Mutating an antibody Fv against a GntR family regulator

The binder covers the end of a helix and the tyrosine-bearing loop that follows it on a GntR family transcriptional regulator from Amedibacillus dolichus. All structures and binding changes here are computed, not measured.

Target sequence: MNFQNERPIYLQIVEQMEMKIMSGYYPKGSKLPTVRELAMQYKVNPNTMQKAFVELEQRGLVFAKRTSGRYVSENESVIENVKQQAAKAKTQEYIRYVRQLGLEEEDILRLFKECGKGENDEHS

Starting Fv: VH: EVQLVQSGAEVKKPGESLKISCKGSGYRFSLYIIGWVRQMPGKGLEWMGDIYPELGFKTYSEKFKVQVTISADKSISTAYLQWSSLKASDTAMYYCARSRNRPGRNATRALAYWGQGTLVTVSS VL: DIVMTQTPLSLSVTPGQPASISCRSSQSLLQNDGKARVHWYLQKPGQSPQLLIYKVSNRASGVPDRFSGSGSGTDFTLKISRVEAEDVGVYYCSQSQAIPITFGQGTKVEIK

Modelled complex:
């Protein structure tokens, strides 16, 4: 993973781990790789990886079972809420940008529909 | 139709490197998890790890994480399993397999589509 | 790691008779949507494994209805209501609830 300099490394790991959970690559209720394993994978200090896990736990996306390790939350509502908030934030960014270009509400909706249509075409 | 076509059988000596391939067709390659499964002669199935090519996410079984590298090239719809230094104990059949579903709410990581296997023989 | 233990390891069946294979997990598997992430595969002689049953009881595409799965918690069962000649091979249970994914040791089914 290539880290950007403008943000703390542990938060960038948190963002990637969130995407793994939100995408379902790490399914709900699944056991996660250990701190040591992930630190090796991300090529970071174990303390940095531990800090990322603490943040994920605070966000409710990960929990620890005593002596058994860490798991993705079983709470579908927590995971769904994180997904909805992320999608909302991106939609707000899109709307702001399109308005900066001077486009009207009709154009915003039309562009969204047009681009979404192309994205969903599995027979092209 | 979904197909996974693996590279051909390999005969190697200990210490040599090897990269075997699994080419997916009949579906949008990057959107599905591809796993690797080892079967030693006369033995059962062992999950080695997987990759989600769309986002570049990988997971390794602890047993295999130091011994192999899993990768994918989305531009040619191909997943790879690679050794830097083969051992005689790596002699086995290696399968790639695609998950039944895209990652998400209903994902099971059931392995619905399997390659034909690549026999790797490592002997002096 | 979650250990999946199959019994029996070998089964010899007269054609047309039922067969039953048990799979036990070393810990209880969670059932978020009412079904554990337990799957069954068949590896016919000389072939790649094929998915038979996913999420305990769902038949994969093209799998005959003589195959059925059941179970919960730690105990899971695959049943074949009438064994046919093309059903010979090694049957594996698997769990994907926890990482790493693990398989049972296999049950070889043969025709008498």
């Amino acid at each position: 993973m290539n880290f950007q300099n403008e943000r703390p490394i542990y938060l960038q790991i948190v963002e990637q781990m969130e995407m793994k959970i939100m995408s379902g690559y790490y399914p709900k209720g699944s056991k996660l790789p250990t701190v040591r394993e992930l630190a090796m994978q991300y090529k970071v200090n174990p303390n940095t990886m531990q800090k990322a896990f603490v943040e994920l736990e605070q966000r409710g996306l990960v929990f620890a079972k005593r002596t058994s390790g860490r798991y993705v939350s079983e709470n579908e509502s927590v995971i769904e809420n994180v997904k909805q908030q992320a999608a909302k934030a991106k939609t707000q960014e899109y709307i702001r940008y399109v308005r900066q270009l001077g486009l009207e509400e009709e154009d915003i909706l039309r562009l969204f529909k047009e681009c979404g249509k192309g994205e969903n075409d599995e027979h092209s | 139709e979904v197909q996974l076509v693996q590279s051909g059988a390999e005969v190697k000596k200990p210490g040599e490197s090897l990269k075997i391939s699994c080419k997916g067709s009949g579906y949008r390659f990057s959107l599905y998890i591809i796993g690797w499964v080892r079967q030693m002669p006369g033995k059962g199935l062992e999950w080695m790890g997987d990759i989600y090519p769309e986002l570049g996410f990988k997971t390794y079984s602890e047993k295999f994480k130091v011994q192999v590298t899993i990768s994918a090239d989305k531009s040619i719809s191909t997943a790879y399993l690679q050794w830097s230094s083969l051992k005689a104990s790596d002699t086995a059949m290696y399968y790639c397999a695609r998950s039944r579903n895209r990652p998400g709410r209903n994902a099971t990581r059931a392995l619905a589509y399997w390659g034909q296997g690549t026999l790797v023989t490592v002997s002096s | 790691d979650i250990v999946m233990t199959q019994t029996p390891l070998s089964l010899s069946v007269t054609p047309g008779q039922p067969a039953s294979i048990s799979c036990r997990s070393s810990q209880s598997l969670l059932q978020n949507d009412g079904k554990a992430r337990v799957h069954w595969y068949l590896q016919k002689p000389g072939q790649s494994p094929q998915l038979l049953i996913y999420k305990v009881s769902n038949r994969a595409s093209g799998v005959p209805d003589r195959f059925s799965g059941s179970g919960s918690g730690t105990d899971f069962t695959l049943k074949i209501s009438r064994v046919e000649a093309e059903d010979v091979g090694v049957y594996y249970c698997s769990q994907s609830q926890a990482i790493p994914i693990t398989f049972g040791q296999g049950t070889k089914v043969e025709i008498k």

H: and L: mark the binder's heavy and light chains, each numbered sequentially, and unprefixed residues belong to the target. At the start, H:I33, H:Y52 and H:F57 surround Y25, while H:D50 and H:T59 hydrogen bond to it. Each mutant is compared with its parent, the best design so far.

Is H:F57H, in CDR-H2, predicted to bring about stronger binding than the parent's?

Result: No, modelled binding weakens. The phenylalanine lies against M19 and K20 in the helix and Y25 in the loop. The smaller, more polar histidine probably suits this patch less well, though the mutant cannot be placed reliably.

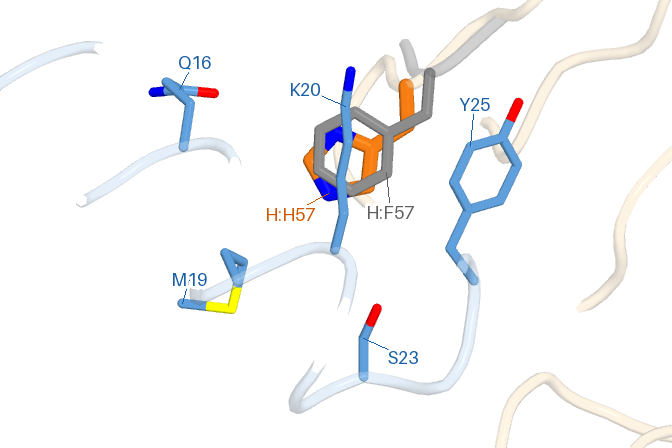
H:F57H near Q16, M19, K20, S23 and Y25, with the old side chain gray, the new one orange and target residues blue. Only one of the repeated predictions is pictured each time, with dashes for its possible hydrogen bonds; a bond that most other predictions lack is treated as absent in the text.

Is the H:F57E mutant predicted to be the better binder?

Result: No, predicted worse. Its pose is also uncertain, but glutamate would put a charge where the ring covered methionine and tyrosine. The nearby K20 apparently does not compensate, and phenylalanine stays.

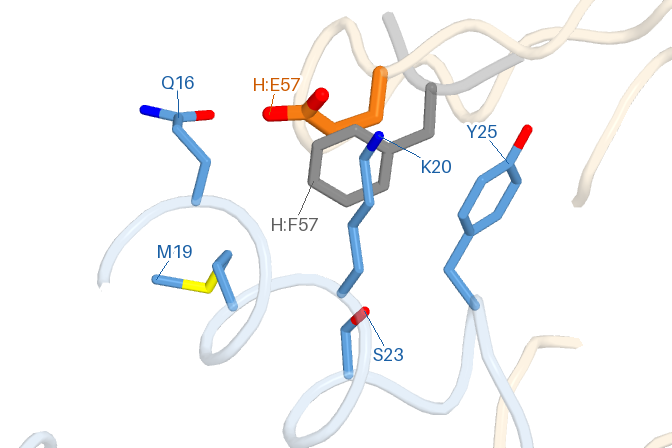
H:F57E near M19, K20 and Y25.

If H:Y52L were made in CDR-H2, would the binder lose grip?

Result: No, its predicted grip stays about the same. Leucine rests against Y25 as tyrosine does, suggesting that this contact needs neither ring nor hydroxyl. The parent is kept.

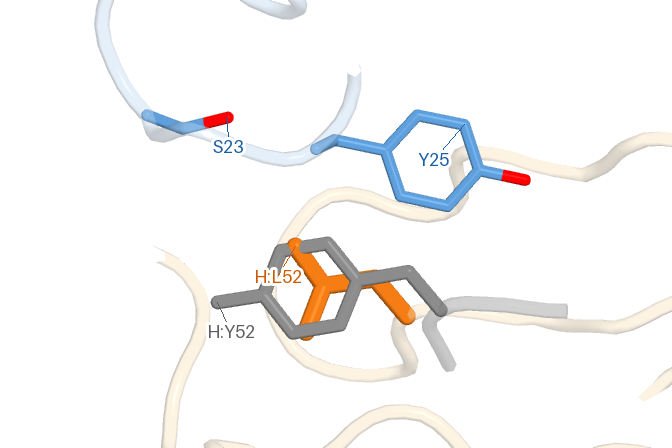
H:Y52L beside S23 and Y25.

Is H:Y52T a gain, a loss or neutral for binding?

Result: A predicted loss. No dependable pose emerges, but the short, polar threonine plausibly fails to cover Y25 as tyrosine and leucine can.

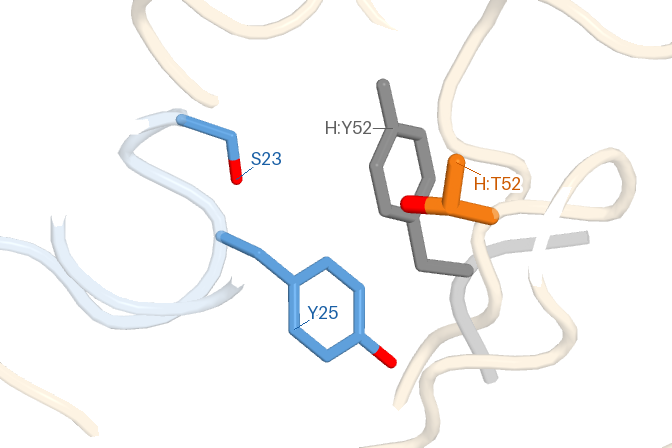
H:Y52T beside S23 and Y25.

How would you describe the impact of L:Q97H, in CDR-L3, on binding?

Result: Positive, by prediction. Glutamine only grazes the strand residues G29, S30 and K31, whereas histidine pairs its backbone with that of K31. L:Q27 also gains a hydrogen bond to K31, H:R105 settles against K28, and H:D50 against Y25. Since its new bond uses main-chain atoms, histidine may help by seating the loop. This mutant becomes the parent.

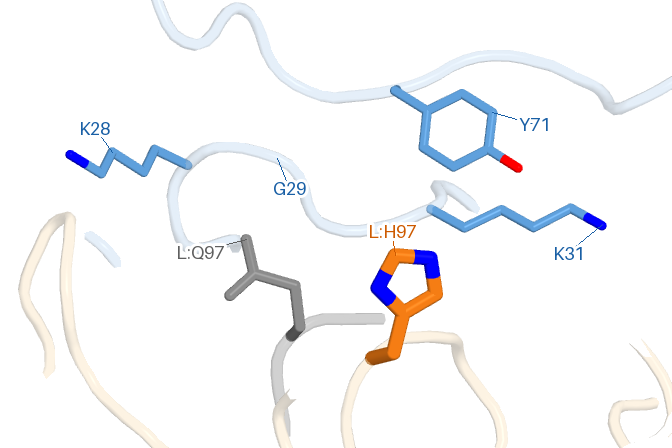
L:Q97H with K28, G29, K31 and Y71.

Is H:R105Y, in CDR-H3, expected to increase affinity?

Result: Yes, an increase is expected. Tyrosine keeps arginine's backbone bond with K28, its packing against K28 and I79, and its hydrogen bond to the S73 backbone. It trades the E76 salt bridge for packing on that residue and hydrogen bonds to the backbones of E74, N75 and E76, while L:H97 now meets Y71. A close fit to this loop seems worth more than the charge pair. The mutation is carried forward.

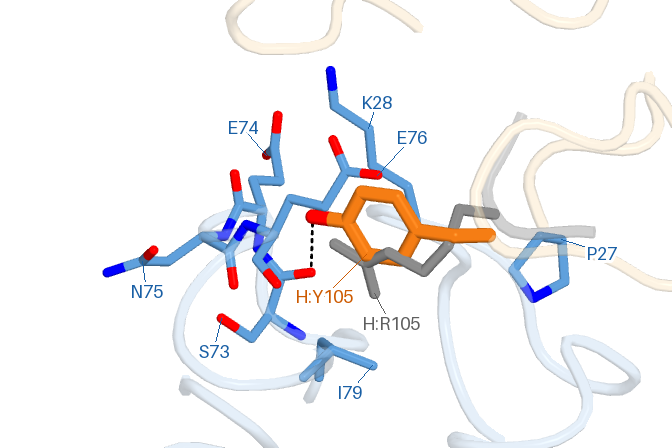
H:R105Y with K28, S73 to E76, and I79.

Does L:N32S, in CDR-L1, strengthen modelled binding?

Result: No, predicted binding roughly matches the parent's. Asparagine hydrogen bonds to K28 and E74 and leans on E74. Serine loses the K28 bond and the packing but still bonds to E74, which may suffice. Asparagine stays.

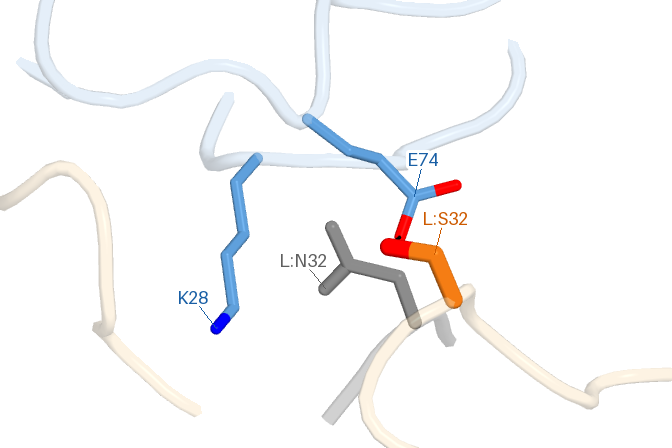
L:N32S with K28 and E74.

Is the H:Y105T mutant predicted to bind better than its parent?

Result: No, predicted worse. Threonine retains the K28 backbone bond and touches K28 and E76, but loses I79 and the bonds to the backbone from S73 to E76, probably for lack of reach. The bond between H:G104 and G24 also goes, although H:N106 gains one to E76.

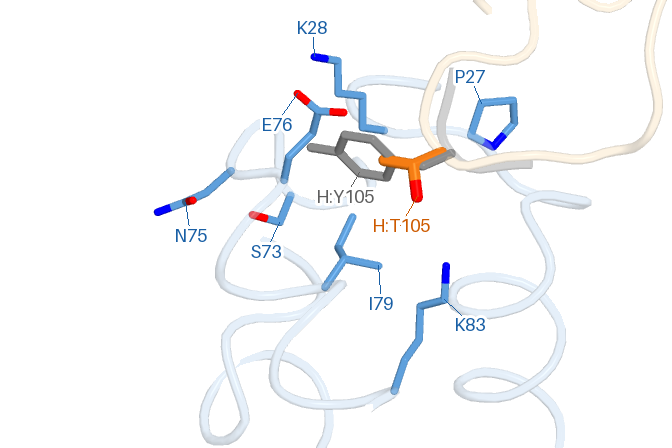
H:Y105T with K28, S73, N75, E76 and I79.

Would L:A98R, in CDR-L3, loosen the binder's grip?

Result: Yes, its predicted grip loosens greatly. Alanine sits against K31, whereas arginine bonds to the G29 backbone. Hydrogen bonds from L:Q27 to K31, L:Q31 to K28 and H:G104 to G24 disappear, though H:N106 gains one to E76. A bulky cation beside a lysine likely unsettles the neighboring loops.

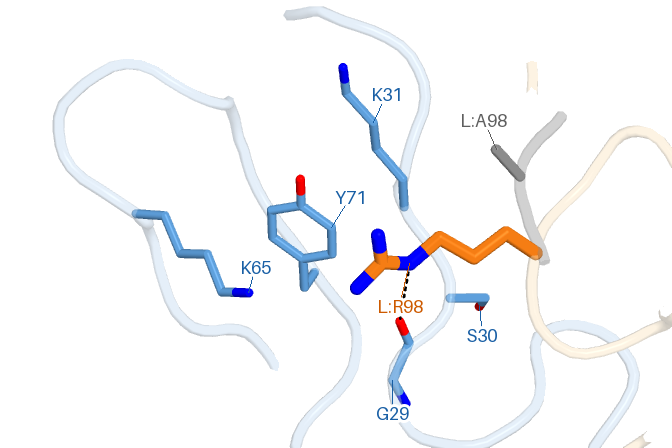
L:A98R with G29, S30, K31 and Y71.

Should H:R28K, in CDR-H1, be labelled gain, loss or neutral?

Result: Neutral, as computed. Arginine merely brushes E119, and lysine E122, near the target's C terminus. A swap that keeps the charge at so marginal a contact probably changes little, and it is not kept.

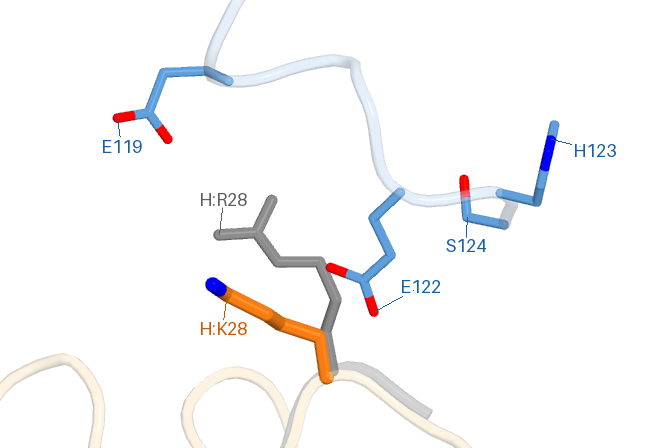
H:R28K near E119, E122, H123 and S124.

What impact does H:R109L, in CDR-H3, have on binding?

Result: The predicted impact is negligible. Arginine's hydrogen bond to the Y25 backbone gives way to leucine packing against P27. Meanwhile L:R37 bonds to S30, and L:I99 pairs backbones with K31. These exchanges may cancel, and the parent stands.

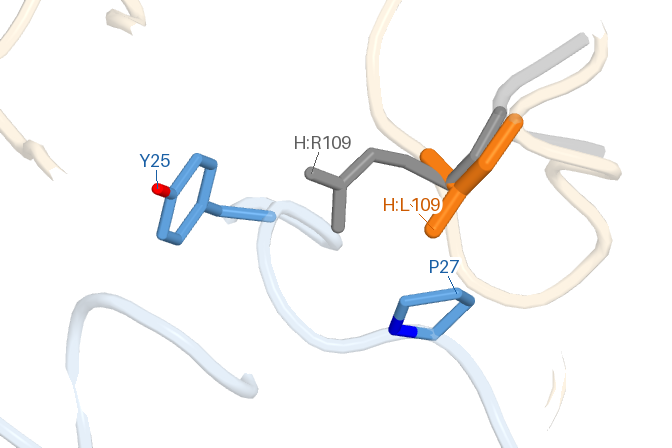
H:R109L beside Y25 and P27.

Is H:P103S, also in CDR-H3, expected to raise affinity?

Result: No, a large decrease is expected. Proline presses on G24, while serine scarcely reaches S23. H:G104 switches its backbone bond from G24 to S23, and H:Y105 loses its bond to the E76 backbone. New contacts from H:R28 to E119 and H:F57 to Q16 do not make up the difference. Proline probably both fits the glycine surface and holds the loop in register.

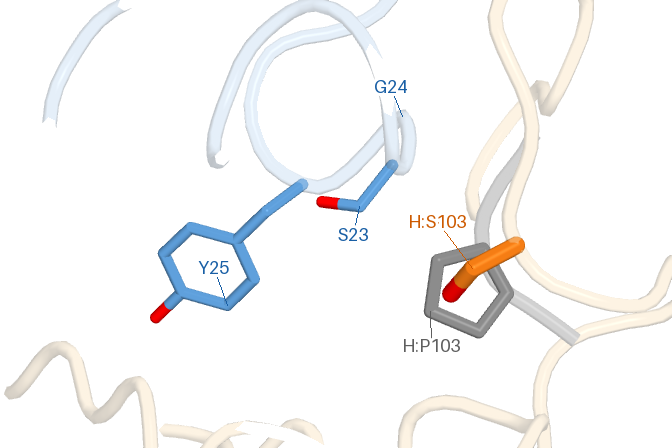
H:P103S with S23, G24 and Y25.

Does L:A98G bring about stronger binding than the parent's?

Result: Yes, stronger binding is predicted. Glycine gives up most of alanine's contact with K31, but neighboring L:I99 gains a backbone bond to that residue. Removing the side chain may let the main chains approach, which fits the poor showing of arginine. This mutant becomes the parent.

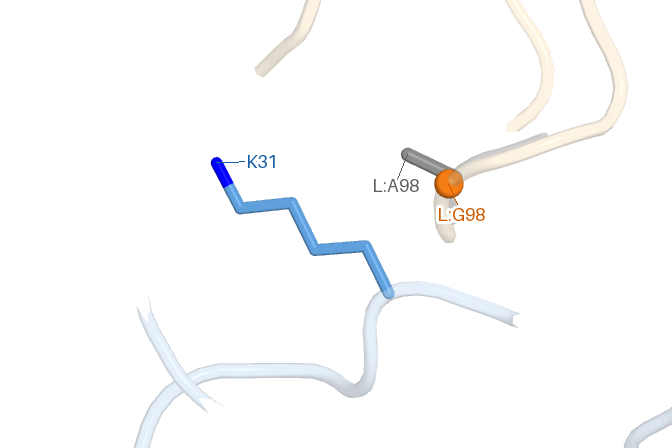
L:A98G beside K31.

Is the CDR-H3 mutant H:A107P predicted to be the better binder?

Result: No, predicted worse. Proline packs against P27, which alanine hardly touches, and contacts appear from H:K65 to M40 and L:N32 to E74. However, H:G104 slips from G24 to S23, and H:Y105 loses its bonds to the K28 and S73 backbones. Proline's restricted backbone may distort the loop here.

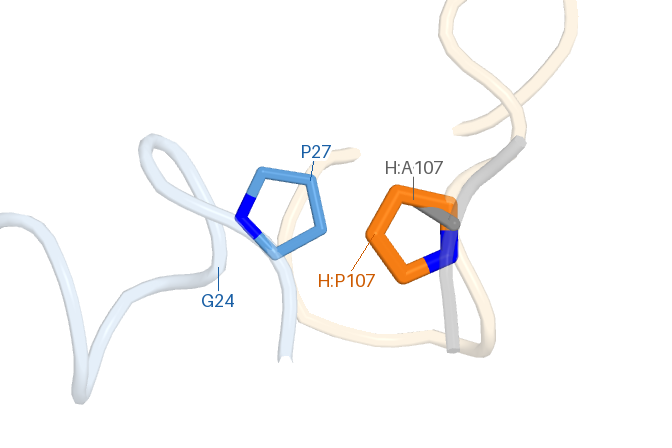
H:A107P with G24 and P27.

If H:Y105G were made, would the binder lose grip?

Result: Yes, its modelled grip loosens. Of tyrosine's contacts, only the K28 backbone bond survives. H:G104 loses G24, and L:N32 trades bonds to K28 and the E74 backbone for one to the E74 side chain. As with threonine, the missing ring and its hydroxyl are the likely cause.

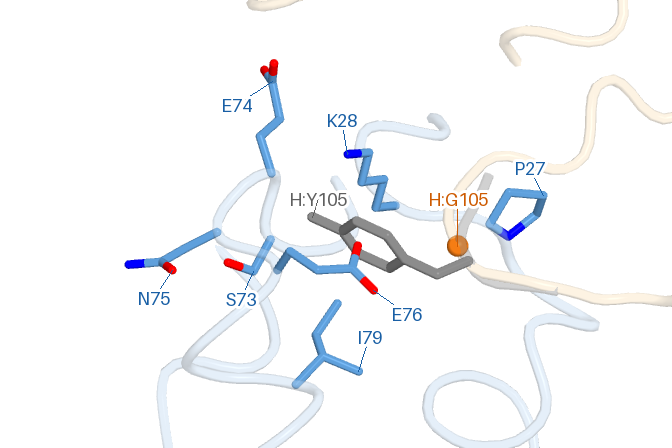
H:Y105G with K28, S73 to E76, and I79.

The best design combines L:Q97H, H:R105Y and L:A98G. It is predicted to bind far better than the start, with moderate confidence in its modelled interface.

Final Fv: VH: EVQLVQSGAEVKKPGESLKISCKGSGYRFSLYIIGWVRQMPGKGLEWMGDIYPELGFKTYSEKFKVQVTISADKSISTAYLQWSSLKASDTAMYYCARSRNRPGYNATRALAYWGQGTLVTVSS VL: DIVMTQTPLSLSVTPGQPASISCRSSQSLLQNDGKARVHWYLQKPGQSPQLLIYKVSNRASGVPDRFSGSGSGTDFTLKISRVEAEDVGVYYCSQSHGIPITFGQGTKVEIK

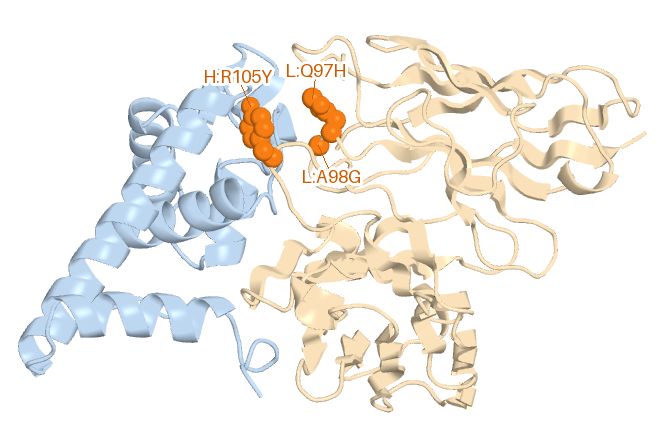
The final complex, with the target pale blue, the binder pale orange and side chains that differ from the start as orange spheres.

The predictions favor nonpolar cover around M19 and Y25, with phenylalanine at H:57 and tyrosine or leucine at H:52. In CDR-H3 they favor proline at H:103 against G24, and tyrosine at H:105 reaching from K28 to the S73 loop and I79. Along the K31 strand they favor backbone pairing, with histidine at L:97 and glycine at L:98. H:28, H:109 and L:32 tolerate the swaps tried. The changes to avoid are polar replacements at H:57, short side chains at H:52 or H:105, arginine at L:98, and removing proline at H:103 or adding it at H:107.